# Side-chain requirements of a minibinder against PutR

The target was a predicted GntR-family regulator of proline utilization, PutR, from a plant metagenome, possibly a single domain of it.

Target sequence: MGKGPTVVTLSWDVAAQIYKIRLLLEQSAVADCTARLTPKASAKIRAYLSEFKRAYAGDDVNLIIAVSTRLYEEIFSVAGHGVAWEVVQRLNGRISRLRVMTMKSSDRPMTGYQRIEAICNAICVLKDPVQAQRAVAEHINEAAGIAKKILEKEDGTK

Starting minibinder: SDDDIKNLSEDQAYLLYQYIYADDDDGDDSEDEIERKIEIIKDIAKDPDGRKDLRELLDYILQ

Modelled complex:
């Protein structure tokens, strides 16, 4: 009897659902993070944004993902959304290959850094929960659009 | 004043480093990691909005 693991191929139908759930949870977290922001949290978010800038300048996709993860962990922690963070991390694990491929894509109207910077500025500079939610939506919708094109290309090369 | 912390002293930058990163699980930063994080904090102090945050933290730490 065969005992090897079965690799589950990610479809766009499943990926789209994951991006939709991420959007809802991340928008809720950035709004509450903004509402509960302290000078310590603001300084820490700014520090992670600077680390992200360095990672992007070095074109180190794995470091970009690692620093981005710590940034969102802080956002969710400040918001008090620990359970939601566990869900987001699990979903991100399911799309980890897509996250790498979308970061490498040249099909971006704005850089990944500019998208994260817009979110952090809405939280820390504008202190505007609605703008933070809008910036998150722009980031996730762009990533989802790139992911769709990637998955469609993979289907078309069969 | 704002001008006083545009160029953080090494002692000020180290206090901010300790406070900002106190909650991280990795408490054993190498000398290179500490230096990198201190440079990031100094860069935050050069931005007017970041400087305001750091001034409030320093006041809290030193009260």
């Amino acid at each position: 009897m065969g005992k090897g693991p079965t690799v589950v191929t990610l479809s766009w139908d499943v990926a789209a659902q994951i991006y939709k759930i991420r959007l809802l949870l991340e928008q809720s977290a950035v709004a509450d993070c903004t509402a509960r922001l302290t000078p310590k949290a603001s300084a820490k978010i700014r520090a992670y944004l600077s680390e992200f800038k360095r990672a992007y300048a070095g074109d180190d996709v794995n470091l970009i993902i690692a620093v981005s993860t710590r940034l969102y962990e802080e956002i969710f922690s400040v918001a008090g959304h620990g359970v939601a963070w566990e869900v987001v991390q699990r979903l991100n694990g399911r799309i980890s290959r897509l996250r790498v491929m979308t970061m490498k894509s040249s099909d971006r109207p704005m850089t990944g850094y500019q998208r994260i910077e817009a979110i952090c500025n809405a939280i820390c500079v504008l202190k505007d929960p609605v703008q933070a939610q809008r910036a998150v939506a722009e980031h996730i919708n762009e990533a989802a659009g790139i992911a769709k094109k990637i998955l469609e290309k993979e289907d078309g090369t069969k | 004043s704002d001008d006083d912390i545009k160029n953080l002293s090494e002692d000020q930058a180290y206090l901010l480093y300790q406070y900002i990163y106190a909650d991280d699980d990795d408490g054993d930063d190498s000398e290179d990691e500490i230096e990198r994080k201190i440079e990031i904090i100094k860069d935050i102090a050069k931005d007017p909005d970041g400087r305001k945050d750091l001034r409030e933290l320093l006041d809290y730490i030193l009260q």

All structures and effects reported here were computed, with each outcome resting on a model's assessment of the predicted interface rather than on measurement.

## Helix 3 of the binder

Round 1 tested Asp53Gln. The binder's Asp53 had formed a hydrogen bond with target Ser42 and a salt bridge with target Arg46. The mutation was predicted to destabilize the complex severely, and the starting design remained the incumbent. No reliable binding mode emerged. Glutamine can hydrogen-bond but is longer and neutral, which suggests that this site favors a short, charged partner for the arginine.

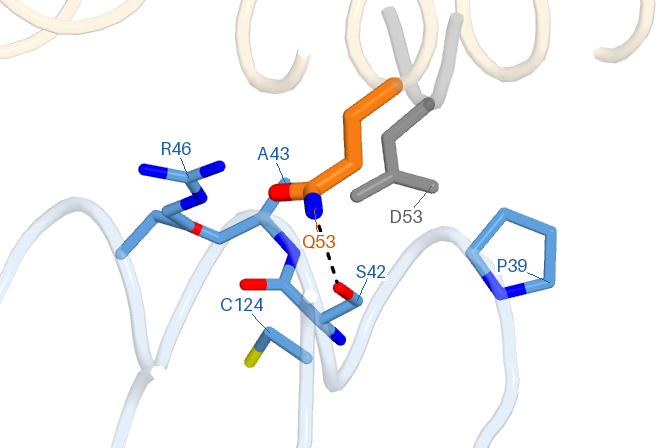
Asp53Gln near target Ser42 and Arg46, with the old side chain in gray, the new one in orange and target residues in blue. Dashes in these pictures mark polar contacts in a single prediction; only those that persist from model to model count as bonds in the text.

Round 2 introduced Leu57Ile, where leucine had rested against target Lys40. The variant was expected to be a stronger binder and became the incumbent. Ile57 reached target Pro39 as well as Lys40, and binder Asp53 also met Pro39. Branching nearer the backbone may have suited this nonpolar patch. The predicted gain came even though binder Tyr21 and Asp24 lost their links to target Glu51 and Arg70, respectively.

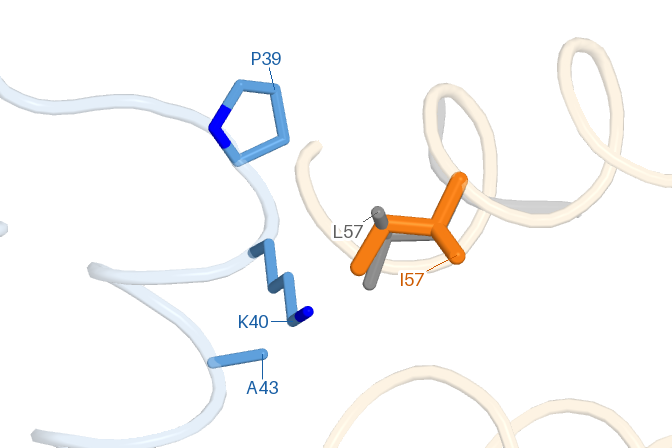
Leu57Ile beside target Pro39, Lys40 and Ala43.

## Helix 1, the loops and neighboring positions

Round 3 combined Ile20Lys + Asp24Glu + Glu39Arg. Ile20 had lain against target Ala43 and Lys44, Asp24 had paired with that lysine, and Glu39 had no consistent partner. A large loss was predicted. The model could not place the binder with confidence. Lys20 would bring positive charge to a nonpolar contact beside a target lysine, a plausible but unisolated cause.

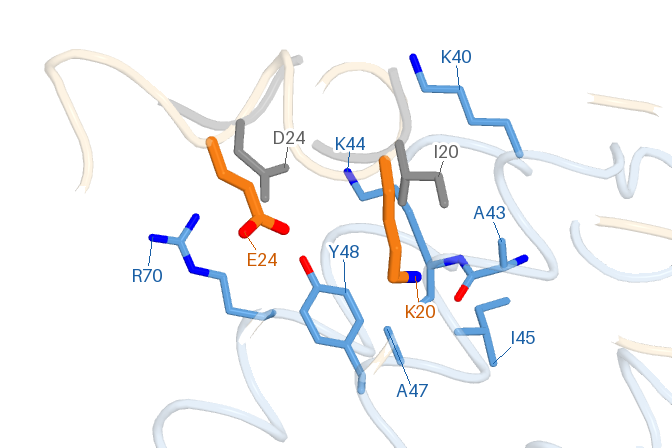
Ile20Lys + Asp24Glu near target Ala43 and Lys44, with the variant overlaid on the earlier design's pose.

In round 4, Tyr21His + Asp47Met + Glu56Thr + Ile57Tyr altered a glancing contact with target Ala47, a salt bridge to target Arg46, and the packing around target Pro39 and Lys40. The variant was expected to be a much weaker binder. Its position on the target was unresolved. Methionine cannot replace the ion pair, and tyrosine may have been too bulky at 57.

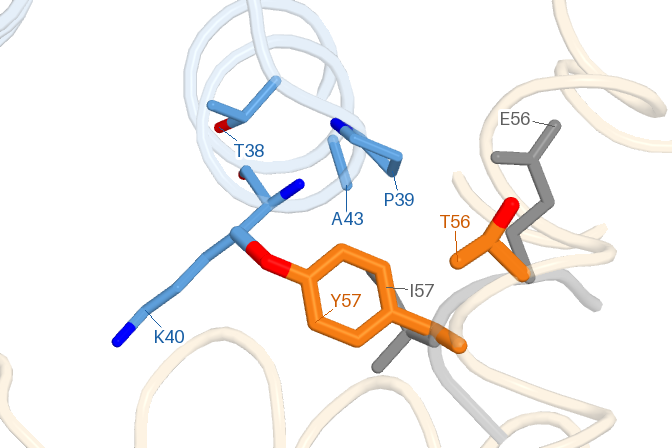
Ile57Tyr + Glu56Thr near target Pro39 and Lys40.

Round 5 tried Ile20Val + Asp24Tyr + Glu39Gly, at the residue covering target Ala43 and Lys44, the acid paired with Lys44, and a position without a regular partner. The set was predicted to destabilize the complex. Val20 kept the same neighbors, while Tyr24 traded the salt bridge for packing against target Tyr48. That exchange, or glycine's tendency to loosen a helix, could account for the result.

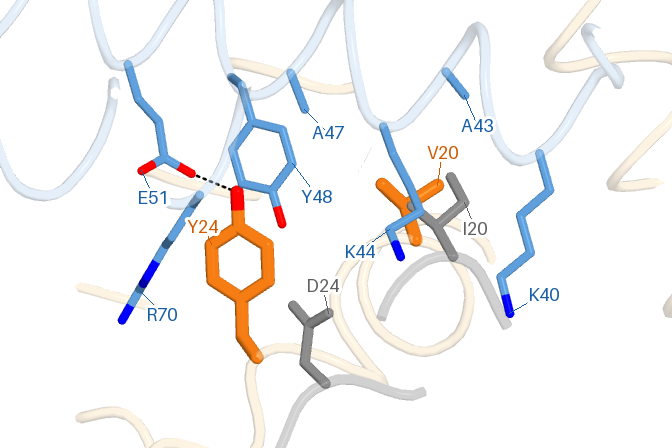
Ile20Val + Asp24Tyr near target Ala43, Lys44 and Tyr48.

Round 6 made the single mutation Leu54Thr, at a leucine that only grazed target Ala43. The outcome was a predicted loss. Thr54 had no lasting contact with the target, and the bridge from binder Asp47 to target Arg46 disappeared. Leucine may therefore have supported the binder's own packing, holding the nearby loop in place.

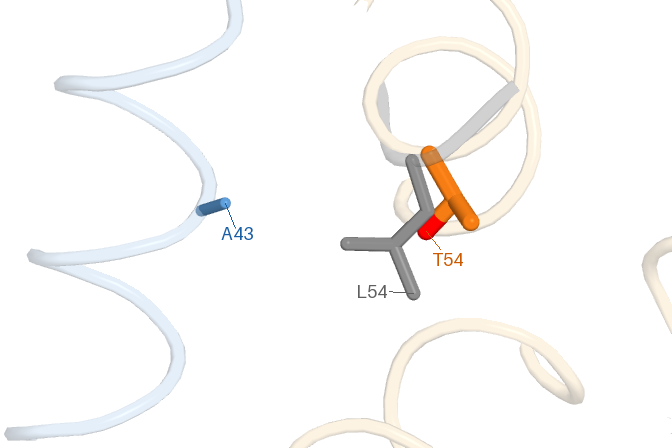
Leu54Thr beside target Ala43.

Round 7 examined Ile20Ala + Asp24Asn + Ile40Val + Glu56Gln. The original residues had met target Ala43 and Lys44 (Ile20), Lys44 (Asp24), Ala47 and Ser50 (Ile40), and Pro39 (Glu56). Binding was expected to be far weaker. No dependable complex was modelled, perhaps because two nonpolar contacts shrank while a salt bridge was removed.

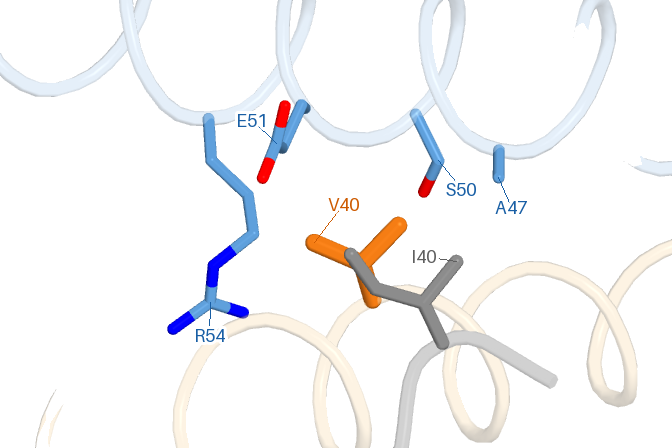
Ile40Val near target Ala47, Ser50, Glu51 and Arg54.

## Helix 2 and its flanking contacts

Round 8 applied Arg36Glu + Asp53Glu + Ile57Leu. Arg36 had paired with target Glu51, Asp53 had engaged target Pro39, Ser42 and Arg46, and Ile57 had covered Pro39 and Lys40. The complex was predicted to be greatly destabilized. Glu36 merely brushed target Arg54, whereas Glu53 kept the bonds to Ser42 and Arg46 and added a bridge to target Lys127. Leu57 retained its partners, but binder Glu56 left Pro39. Charge reversal near Glu51 and the undoing of round 2 may both have contributed, outweighing the new polar contacts.

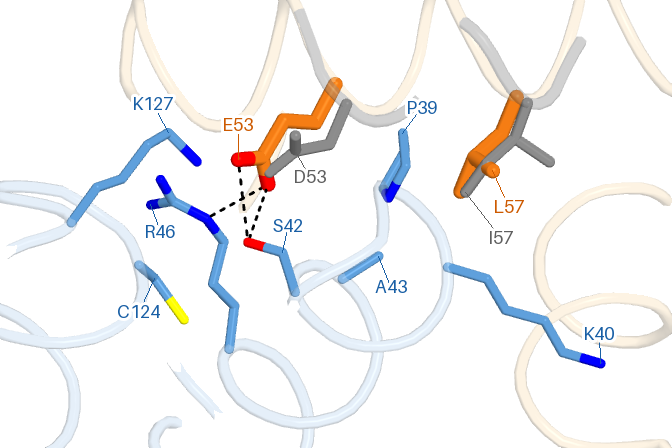
Asp53Glu + Ile57Leu near target Pro39, Lys40, Ser42, Arg46 and Lys127.

Round 9 comprised Arg36Phe + Ile44Val + Pro48Glu. Arg36 had bridged to target Glu51, Ile44 had rested on target Arg46 and Ala47, and Pro48 had no persistent contact. Together they were predicted to stabilize the complex, and all were carried forward. Phe36 lay across target Glu51 and Arg54, Val44 kept its predecessor's partners, and Glu48 remained unengaged. Binder Ile40 now reached Arg54, and binder Tyr21 and Asp24 hydrogen-bonded to target Glu51 and Tyr48, although binder Asp26 lost a bridge to target Arg70. An aromatic ring can cover the aliphatic stems of charged residues, which may have helped, but no mutation was tested alone.

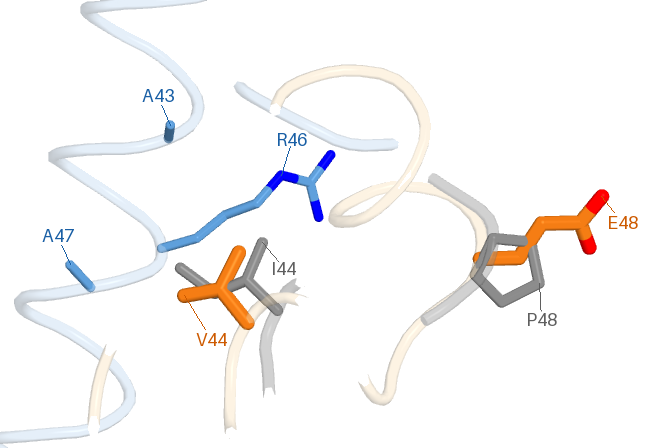
Ile44Val + Pro48Glu near target Ala43, Arg46 and Ala47.

Round 10 tested Gln12Asn + Ile20Val + Ile38Met + Glu39Asp. Ile20 had packed against target Ala43 and Lys44, Glu39 had skimmed target Arg54, and the others had no regular partners. This set gave a predicted gain and became the incumbent. The contacts were unchanged and did not explain it. Since Val20 appeared both here and in round 5, that earlier loss more likely came from its companions.

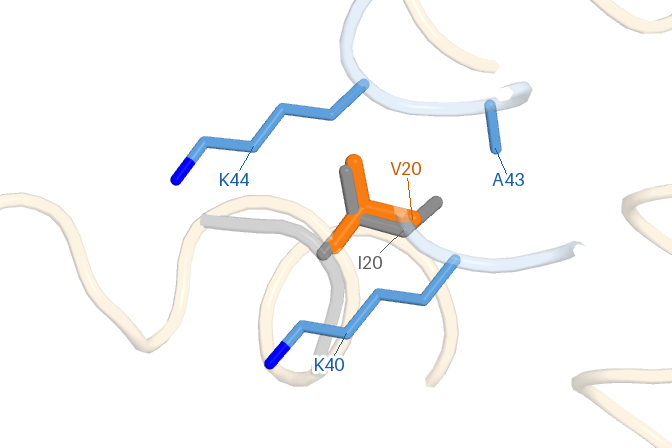
Ile20Val beside target Lys40, Ala43 and Lys44.

## The surface around target Arg46

Round 11 introduced Asp49Pro, where aspartate had lightly touched target Arg46 and Val125. The variant was expected to be a weaker binder. Pro49 packed against Val125, but binder Asp47 again lost its bridge to Arg46. Removing a nearby negative charge or constraining the backbone may have cost more than the new packing returned.

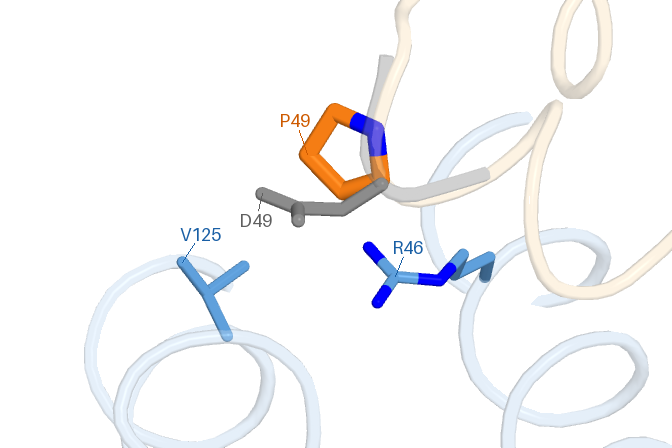
Asp49Pro near target Arg46 and Val125.

Round 12 combined Asp23Glu + Asp53Tyr + Leu54Arg. Asp23 had paired with target Lys40, Asp53 had bonded to target Ser42 and Arg46, and Leu54 had made slight contact with target Ala43. A large predicted loss followed. The binding mode was left uncertain. Rounds 1 and 6 had already shown positions 53 and 54 to be sensitive, so either replacement could have been responsible.

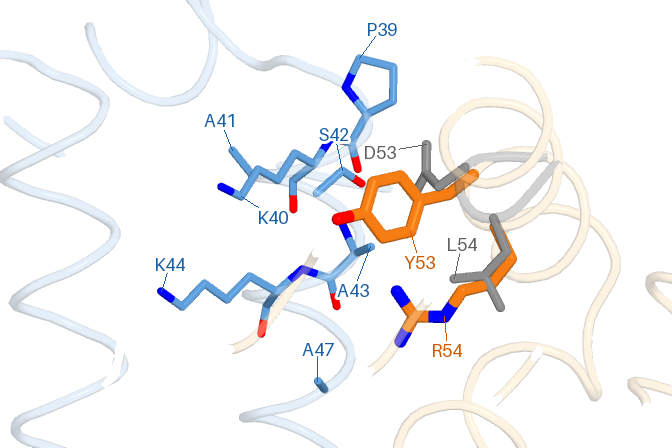
Asp53Tyr + Leu54Arg near target Ser42 and Ala43, with the variant overlaid on the earlier design's pose.

## Contacts from target Pro39 to Arg54

Round 13 tried Asn12Ala + Val20Ile + Ile40Met + Ile57Met. Asn12 had no stable partner, while Val20 met target Ala43 and Lys44, Ile40 met target Ala47, Ser50, Glu51 and Arg54, and Ile57 met target Pro39 and Lys40. The set was predicted to destabilize the complex strongly. These contacts persisted, and Met57 added target Ala43. However, binder Tyr21 and Asp24 lost their hydrogen bonds, and binder Phe36 left target Arg54. The longer side chains may have shifted the helices out of their close fit.

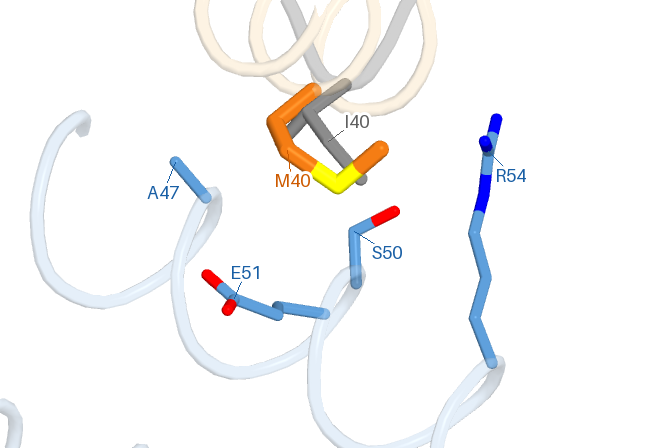
Ile40Met among target Ala47, Ser50, Glu51 and Arg54.

In round 14, Glu31Asp + Lys37Arg + Glu56Ile changed two residues without consistent contacts and one that leaned on target Pro39. Predicted stability was essentially unchanged, and the incumbent was kept. Ile56 still met Pro39, suggesting that this contact did not require an acid. Arg37 bridged to target Glu51 but approached the positive target Arg70, and these effects may have cancelled.

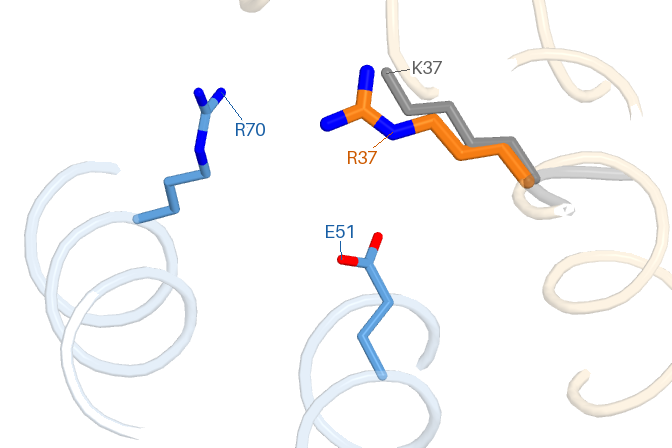
Lys37Arg near target Glu51 and Arg70.

Round 15 examined Tyr19Phe + Tyr21Phe + Asp24Leu. Tyr19 had lain on target Lys40, Tyr21 had touched target Ala47 and hydrogen-bonded to target Glu51, and Asp24 had engaged target Lys44 and Tyr48. The variant was expected to be a much weaker binder. Both rings kept their packing, but the bond to Glu51 vanished and Leu24 found no lasting partner. The missing polar interactions were the likely cause, perhaps chiefly those of Asp24, since round 2 had tolerated losing the Tyr21 bond.

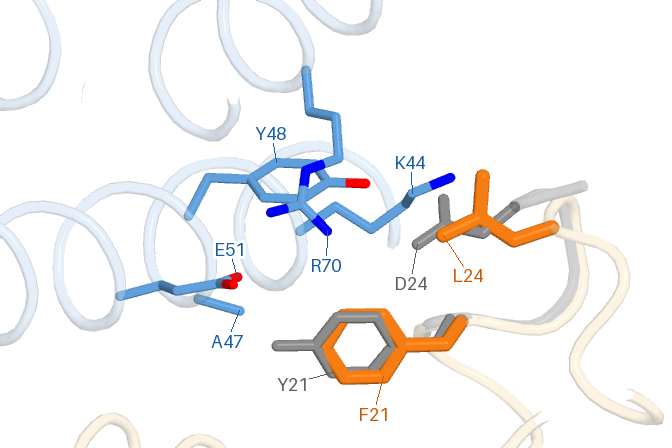
Tyr21Phe + Asp24Leu near target Lys44, Ala47, Tyr48 and Glu51.

Round 16 applied Tyr19Lys + Asp26Phe + Asp49Leu. Tyr19 had covered target Lys40, Asp26 had no steady partner, and Asp49 had grazed target Arg46 and Val125. The predicted loss was large. No trustworthy pose was obtained. Placing lysine beside Lys40 while removing acids probably suited this basic surface poorly.

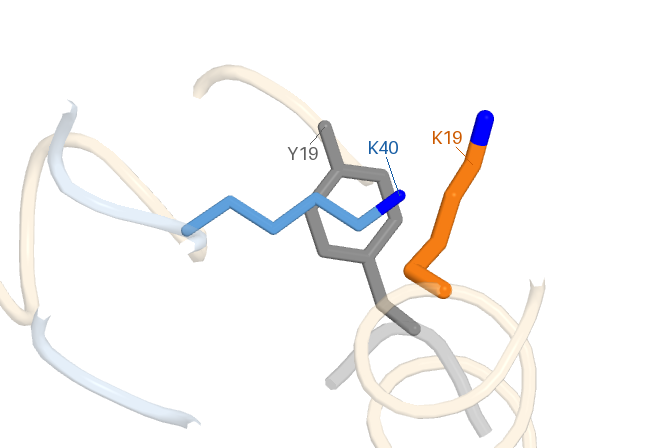
Tyr19Lys beside target Lys40.

## What the target favors

The best design was the incumbent from round 10, which also carried the mutations of rounds 2 and 9. It had a confidently modelled interface and was expected to be a much stronger binder than the starting design.

Final minibinder: SDDDIKNLSEDNAYLLYQYVYADDDDGDDSEDEIEFKMDIIKDVAKDEDGRKDLREILDYILQ

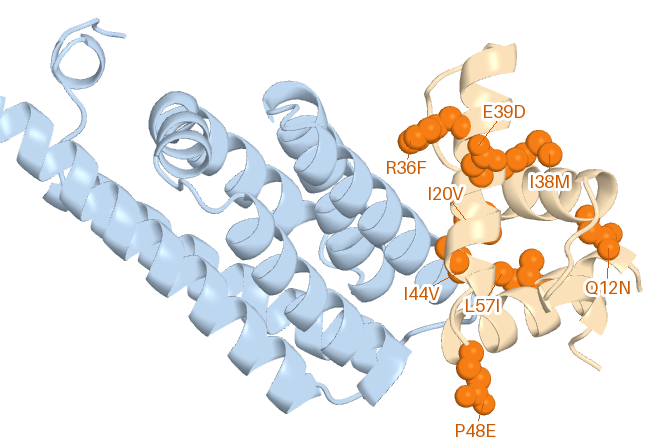
The final complex, with the target in pale blue, the binder in pale orange and side chains that differ from the start as orange spheres.

The predictions favored short acids facing the target's basic residues: binder Asp23 at Lys40, Asp24 at Lys44, Asp43 at Arg54, and Asp47 and Asp53 at Arg46. The evidence was most direct for Asp53, whereas Asp24 was only ever replaced alongside other residues.

Between these ion pairs, the models favored compact, branched side chains: binder Val20 on target Ala43 and Lys44, Ile40 on Ala47 and its neighbors, Val44 on Arg46 and Ala47, and Ile57 on Pro39 and Lys40. Aromatic residues completed the interface, with binder Tyr19 over target Lys40, Phe36 over Glu51 and Arg54, and the Tyr21 hydroxyl directed at Glu51. Binder Leu54 and Asp49 appeared worth keeping despite their marginal contacts, while position 56 seemed more permissive.

The predictions argued against neutralizing the interface acids, placing positive charge beside the target's lysines, and introducing longer or bulkier residues at binder positions 40 and 57, although much of this evidence came from combined mutations.